# Mutations in a minibinder against an HxlR-type protein

The target was an HTH hxlR-type domain-containing protein from Paenibacillaceae.

Target sequence: MFEETEETNRICNNAIAEVLNVIGFKWAFLVIGHLSYGAQRFNQLRRSLNNVSTQSLTVILRNLEEQGVVRREVFATVPVTVEYSLTDKGKDFVNVLKEMHRWGLAWKERPDDAEPDEKLLKEASI

Starting minibinder: SNVIDRLEAEIMEVVNDPSLSAREQKMKILKVQYEFLQENPEATQYQLISLYFKYADKVDEVARAAQQ

In silico complex, binder last:
Amino acid sequence: MFEETEETNRICNNAIAEVLNVIGFKWAFLVIGHLSYGAQRFNQLRRSLNNVSTQSLTVILRNLEEQGVVRREVFATVPVTVEYSLTDKGKDFVNVLKEMHRWGLAWKERPDDAEPDEKLLKEASI
Amino acid sequence: SNVIDRLEAEIMEVVNDPSLSAREQKMKILKVQYEFLQENPEATQYQLISLYFKYADKVDEVARAAQQ
Repeated sequence: MFEETEETNRICNNAIAEVLNVIGFKWAFLVIGHLSYGAQRFNQLRRSLNNVSTQSLTVILRNLEEQGVVRREVFATVPVTVEYSLTDKGKDFVNVLKEMHRWGLAWKERPDDAEPDEKLLKEASI
Repeated sequence: SNVIDRLEAEIMEVVNDPSLSAREQKMKILKVQYEFLQENPEATQYQLISLYFKYADKVDEVARAAQQ
């Protein structure tokens, strides 16, 4: 069973699993949300997250960086300045979350047999 | 429980705060949601994503109307 899981992972390019992994960490959405309003230094982001521990924030940012969602830039200032920002992939991921919200809204607000709100629907195409 | 109702009420206080710009309001909504998630460890961020976009849209609507 674990060998089958490893073989499945080696197939690679599982686009849906990659999407779900981005928001698999508890604070990922909130970190992405703060960075969507501009690049932030580590301590700015910590303060926005109610002074979350340095270790916790470091782990989250590392995972988002590894997934290509967040970019880390180091500047040779004294002391060294590190800034975090969303990559183009990260900015585009916000649109995925918006679409999930739109879909959920279109179907959540319906009585059992009512039509969804047509202004929220998108044309389906394969 | 009315825990989500209280969260939404706190978010609406942010939306209605005239001392904050639209950008500041959206960032403060994220902070309020982070505090909620800390105080309610059984909650997940998935519960908060739709609420964020709902009220971020409302912030933008208010800001656009004020520019009329």

All structures and binding effects described here were computed, and experiments would be needed to confirm them.

## M27I

M27I, in the binder's second helix, was predicted to improve binding greatly and became the current lead. Both methionine and isoleucine rested against target Tyr37. Nearby, binder Lys31 gained contact with target His34, while binder Leu30 lost contact with target Phe29. The less flexible isoleucine may have settled against the tyrosine ring more readily, but these small changes did not explain the size of the gain.

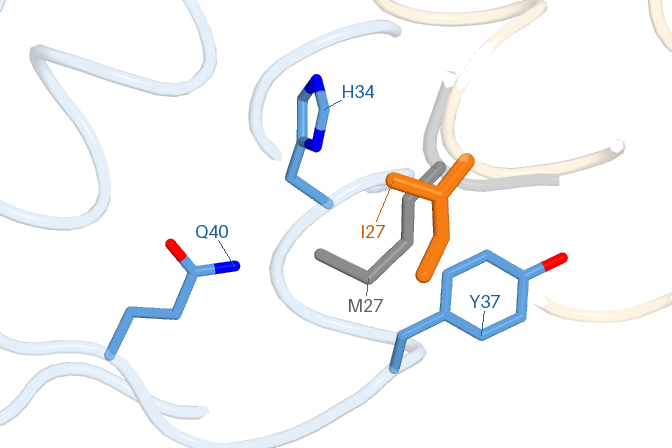
M27I beside target His34, Tyr37 and Gln40, with the old side chain in gray, the new one in orange and target residues in blue. Throughout, dashed lines are the polar contacts of just the one model drawn; the text counts only contacts that most of the models share.

## Y34A

Y34A was expected to enhance affinity and joined M27I in the current lead. Binder Tyr34, in helix 2, had touched target Trp27, Leu30, Leu49, Asn50 and Val52, of which alanine reached only Leu49. However, binder Leu30 regained target Phe29, and binder Glu35 met target Asn50. Removing the bulky ring may have let the helix sit more comfortably: a side chain can touch many neighbors without fitting them well.

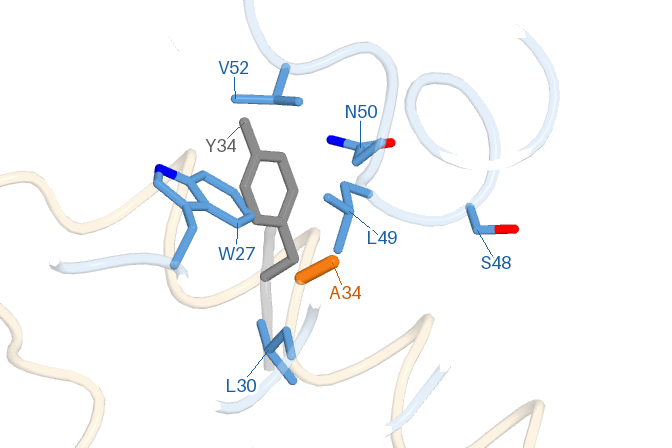
Y34A with target Trp27, Leu30, Leu49, Asn50 and Val52.

## K26G+S50A+F53L

The candidate K26G+S50A+F53L was predicted to bind far more weakly and was set aside. In the current lead, binder Lys26 grazed target Tyr37, binder Ser50 hydrogen-bonded to target His101, and binder Phe53 lay against target Leu97, Lys98 and His101. The candidate could not be placed reliably on the target. Alanine lacks serine's hydroxyl, leucine lacks a ring and glycine can loosen a helix, so any of the three could have contributed.

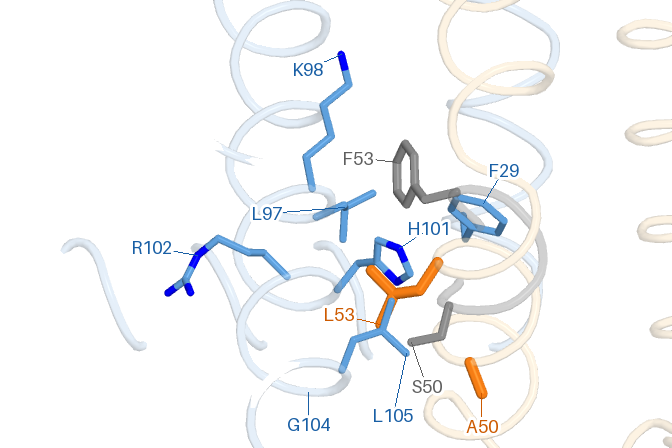
F53L and S50A superimposed on the earlier design's pose, near target Leu97, Lys98 and His101.

## K26I

K26I was predicted to impair binding severely and was not kept. Binder Lys26, in helix 2, had only brushed target Tyr37, yet the isoleucine candidate yielded no dependable complex. So faint a contact did not account for the loss.

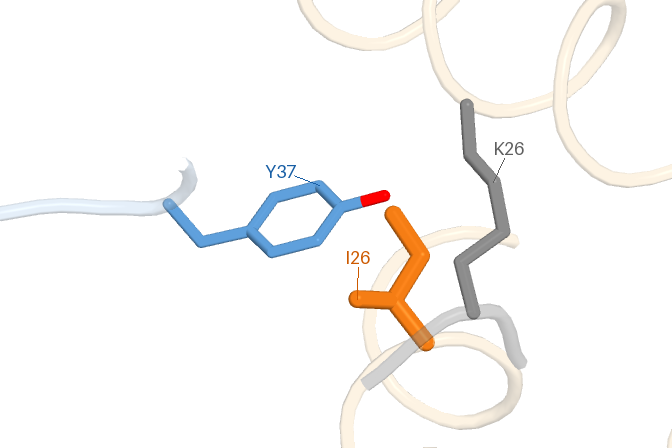
K26I superimposed on the earlier design's pose, beside target Tyr37.

## L37M+I49W+S50A

With L37M+I49W+S50A, the modelled interface deteriorated sharply, and the current lead stood. Binder Met37 kept leucine's contacts with target Lys26 and Trp27 and added target Leu30. Binder Trp49 kept isoleucine's contacts with target Phe29 and Leu97 and added target Ile32. Two hydrogen bonds disappeared, however: binder Ser50 to target His101, and binder Tyr46 to the backbone of target Ile23. Tryptophan's bulk may have shifted helix 3, although its effect could not be separated from the others.

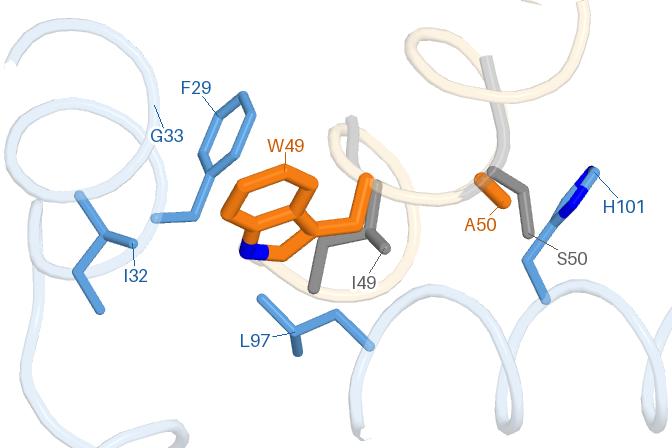
I49W and S50A with target Phe29, Ile32, Leu97 and His101.

## Y52H

Y52H left predicted binding essentially unchanged, so tyrosine stayed. Binder Tyr52, in helix 3, had leaned on target Phe29 and hydrogen-bonded to target Tyr37. Histidine preserved the packing but lost the bond, suggesting that the bond was dispensable while an aromatic ring still met Phe29.

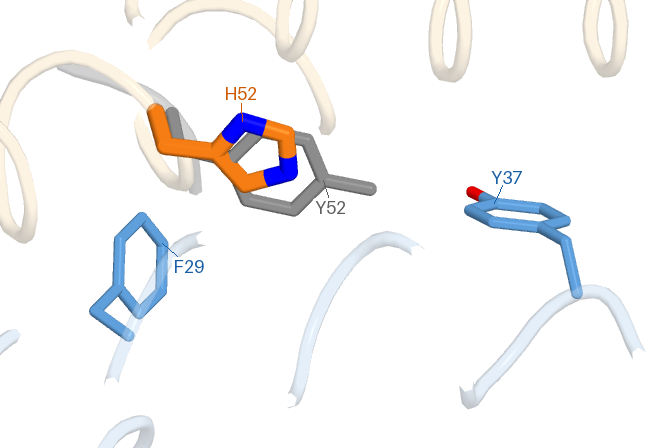
Y52H with target Phe29 and Tyr37.

## F53W

F53W was expected to make little difference to affinity and was not adopted. Like phenylalanine, binder Trp53 touched target Lys98 and His101, but it exchanged target Leu97 for Val94. Binder Ile49 also lost touch with Leu97. This patch apparently accommodated a larger ring by redistributing its contacts, without net benefit.

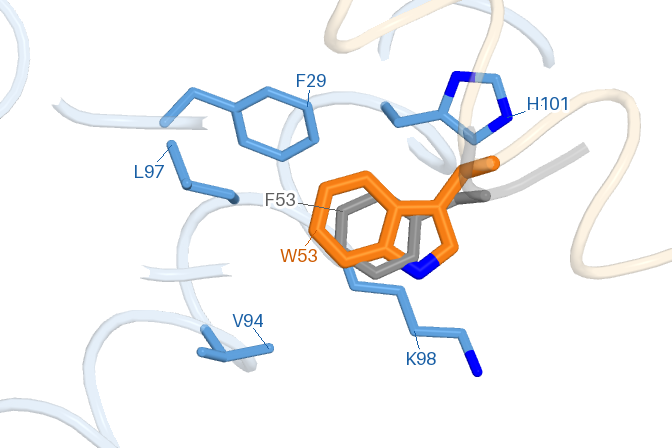
F53W with target Val94, Leu97, Lys98 and His101.

## E35Y+Y46F+Y52M

The E35Y+Y46F+Y52M candidate was expected to be a much weaker binder and was dropped. Previously, binder Glu35 had touched target Asn50, binder Tyr46 had packed against target Ile23 and bonded to its backbone, and binder Tyr52 had engaged target Phe29 and Tyr37. The mutations removed two hydrogen-bonding hydroxyls and the ring at position 52, but no trustworthy structure emerged to show which change mattered.

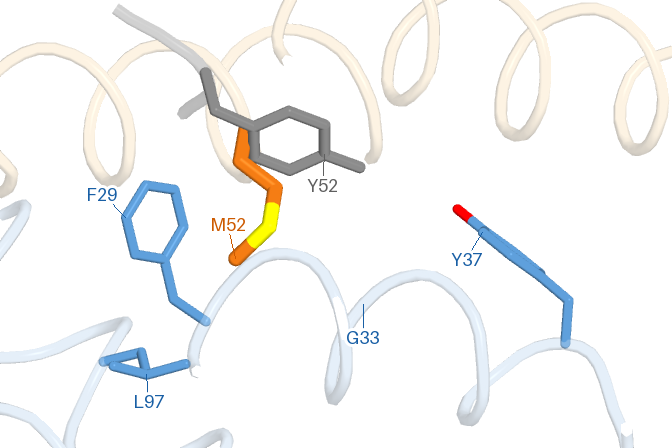
Y52M with target Phe29, Gly33, Tyr37 and Leu97.

## Y52M

Y52M alone was predicted to reduce affinity drastically and was also discarded. Tyrosine's contacts with target Phe29 and Tyr37 gave way to an uncertain binding arrangement. This single mutation could therefore have accounted for the preceding result. Since histidine had been tolerated, binder position 52 probably needed a flat, rigid ring against Phe29, which methionine could not supply despite being hydrophobic.

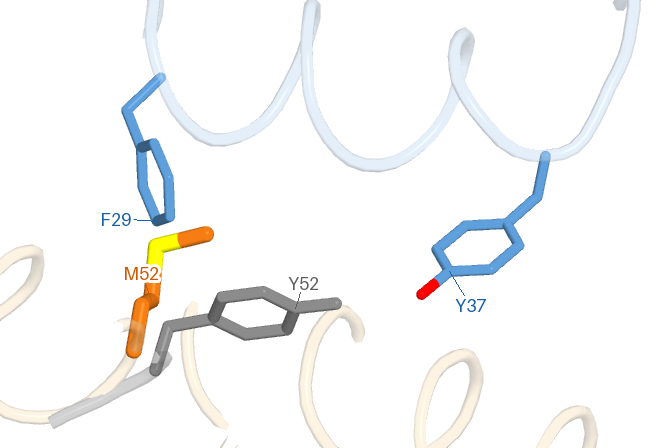
Y52M superimposed on the earlier design's pose, with target Phe29 and Tyr37.

## K31E

The K31E candidate was predicted to bind about as tightly as the current lead, which was retained. Binder Lys31, in helix 2, had rested on target His34 and Ser48, whereas glutamate only skimmed them. Tolerance of both a reversed charge and looser packing suggested that this position contributed little.

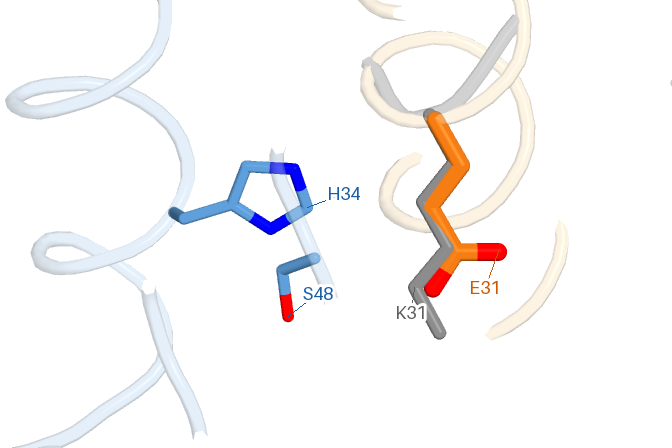
K31E with target His34 and Ser48.

## L37V+S50F+F53G

L37V+S50F+F53G was predicted to impair binding greatly and went no further. Binder Leu37 had contacted target Lys26 and Trp27, while binder Ser50 and Phe53 had both engaged target His101. The new contacts could not be modelled reliably. Valine's shorter reach, crowding by Phe50 and removal of the Phe53 ring were all plausible causes.

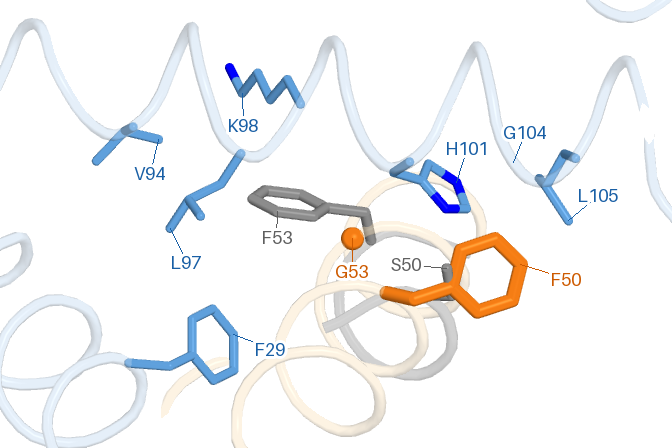
F53G and S50F superimposed on the earlier design's pose, near target Leu97, Lys98 and His101.

## E35R+A43I+Y46F

With E35R+A43I+Y46F, the modelled interface improved, and all three mutations entered the current lead. Binder Arg35 touched target Asn50, as glutamate had. In the binder's loop, Ala43 had grazed target Lys26; Ile43 made no persistent contact, and the backbone of binder Pro41 lost its hydrogen bond to that lysine.

Binder Phe46 gave up tyrosine's bond to the backbone of target Ile23, but still packed against that residue and also reached target Met100. A ring without a hydroxyl may have suited these nonpolar neighbors, although no candidate isolated its contribution.

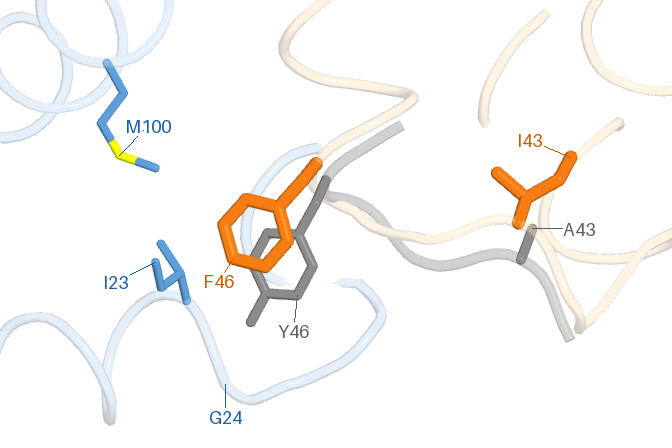
Y46F and A43I with target Ile23, Gly24 and Met100.

## I49Y

I49Y was expected to reduce affinity and was rejected. Binder Ile49, in helix 3, had touched target Phe29. Tyrosine kept that contact, added target Ile23 and Leu97, and hydrogen-bonded to the Ile23 backbone. Its neighbors rearranged: binder Gln45 traded a backbone bond with target Phe29 for one with Gly24, and binder Leu48 lost target Phe29 and Leu30. Making room for the ring apparently cost more than the new contacts returned.

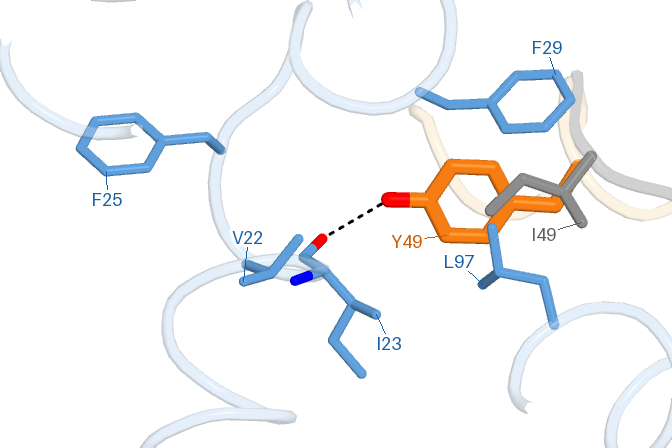
I49Y with target Ile23, Phe29 and Leu97.

## D57S

Predicted affinity held steady with D57S, which was not carried forward. Binder Asp57, in helix 3, had scarcely reached target His101, and serine had no consistent partner, as might be expected at the rim of an interface.

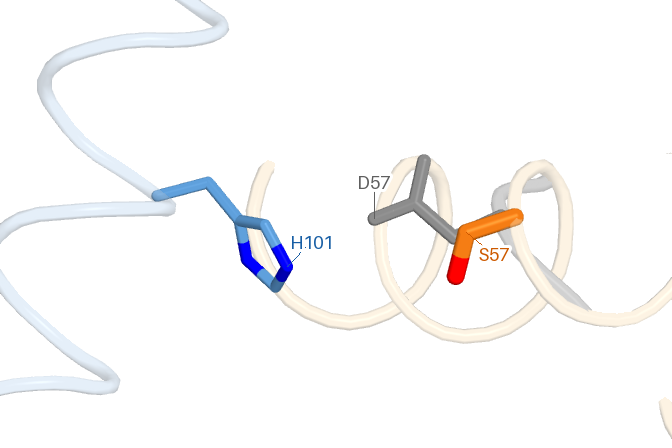
D57S beside target His101.

## Q33I+Q45Y+Y52I

The Q33I+Q45Y+Y52I candidate was predicted to bind much more weakly, leaving the current lead in place. Binder Gln45 had hydrogen-bonded to the backbone of target Ile23, Phe25, Ala28 and Phe29, whereas tyrosine bonded only to Ile23 and Gly24. Binder Ile52 still touched target Phe29 but lacked both the ring and the bond to target Tyr37. Binder Ile33 firmed up glutamine's glancing contact with target Leu30, which binder Leu48 no longer reached.

Glutamine's compact amide both donates and accepts hydrogen bonds, and probably fitted this backbone better than a bulky phenol. Loss of the ring at position 52 was another credible cause.

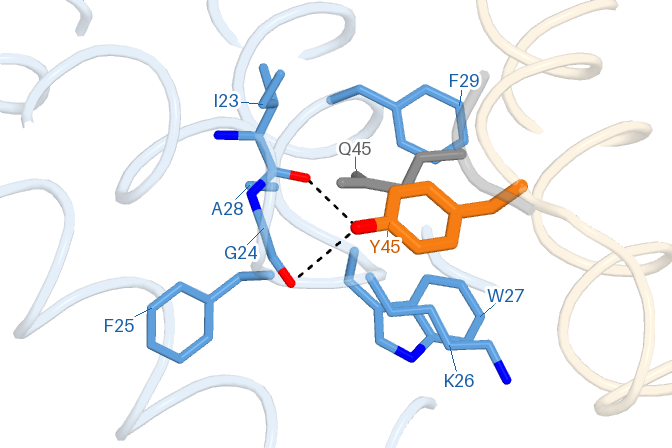
Q45Y with target Ile23, Gly24, Phe25, Lys26, Ala28 and Phe29.

## L37R

L37R was expected to give a weaker binder, so leucine remained. Both side chains reached from helix 2 to target Lys26 and Trp27, but arginine brought a positive charge close to that of the lysine. Binder Gln45 also shifted its packing from target Lys26 to Phe29. Repulsion was the likely cause, since leucine could lie along lysine's hydrocarbon stem without that penalty.

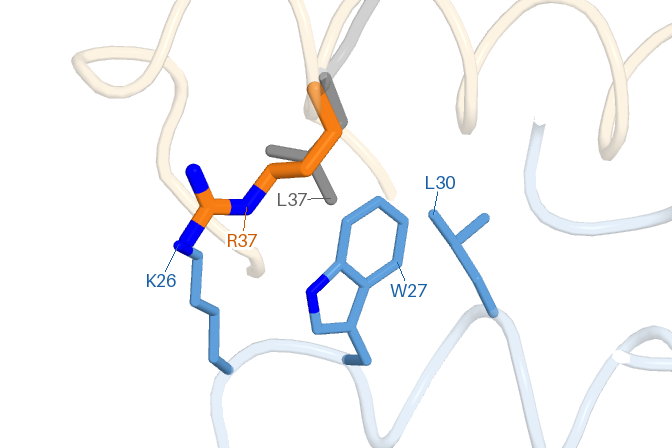
L37R with target Lys26, Trp27 and Leu30.

## I49R

I49R was predicted to weaken binding severely and was not retained. Binder Ile49 had sat against target Phe29, whereas arginine gave no credible bound arrangement. Burying a long, charged side chain among nonpolar residues was probably costly. Together with I49Y, this pointed to a site suited to a compact hydrophobic group.

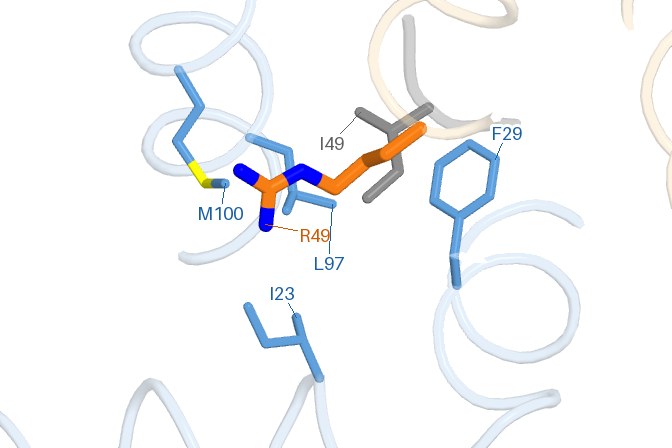
I49R superimposed on the earlier design's pose, with target Ile23, Phe29, Leu97 and Met100.

## R23P

R23P had no appreciable effect on predicted binding, and the current lead was kept. Binder Arg23, in helix 2, had packed against target Tyr37 and hydrogen-bonded to its backbone. Proline only brushed that residue, and binder Tyr52 also lost its bond to it. A new bond from binder Gln38 to the backbone of target Asn51 may have compensated, or the lost bonds may have been worth little.

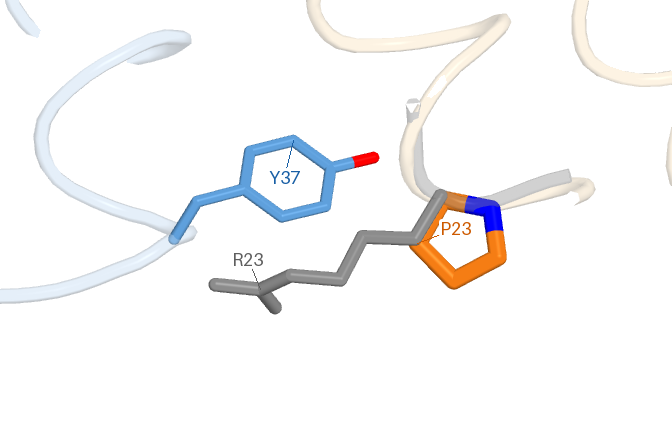
R23P beside target Tyr37.

## M27I+Y34A+E35R+A43I+Y46F

The best design overall carried M27I+Y34A+E35R+A43I+Y46F and was predicted to bind far more tightly than the starting minibinder, with a confidently modelled interface.

Final sequence: SNVIDRLEAEIMEVVNDPSLSAREQKIKILKVQARFLQENPEITQFQLISLYFKYADKVDEVARAAQQ

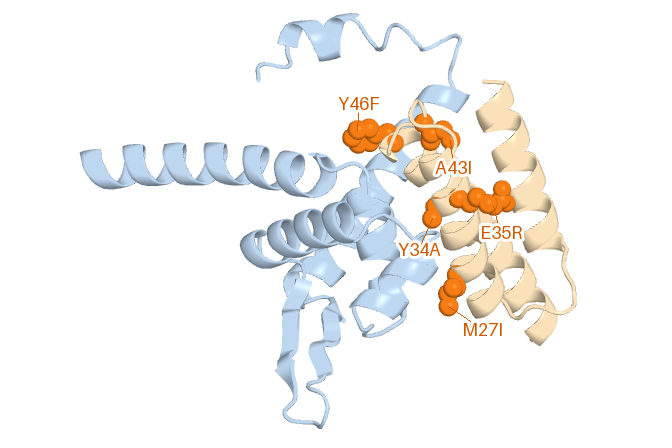
The final complex, with the target in pale blue, the binder in pale orange and side chains differing from the start as orange spheres.

## What the predictions favored

Along binder helix 3, the predictions favored a compact hydrophobic residue at position 49 and an aromatic ring at 52, both against target Phe29. Either phenylalanine or tryptophan served at 53, beside target Lys98 and His101. The best design also had Gln45 bonded to the target backbone and Phe46 against target Ile23 and Met100, although these positions were changed only in combinations.

Along binder helix 2, they favored isoleucine at 27 against target Tyr37, a small alanine at 34 against target Leu49, and an uncharged leucine at 37 against target Lys26 and Trp27. Binder Lys26 was worth retaining despite its modest contact, whereas positions 23, 31 and 57 tolerated the substitutions tried.

The predictions argued against bulk or positive charge at binder position 49, loss of the ring at 52, and a positive charge beside target Lys26. Overall, they favored side chains whose size and polarity matched the local surface, even when larger ones made more contacts.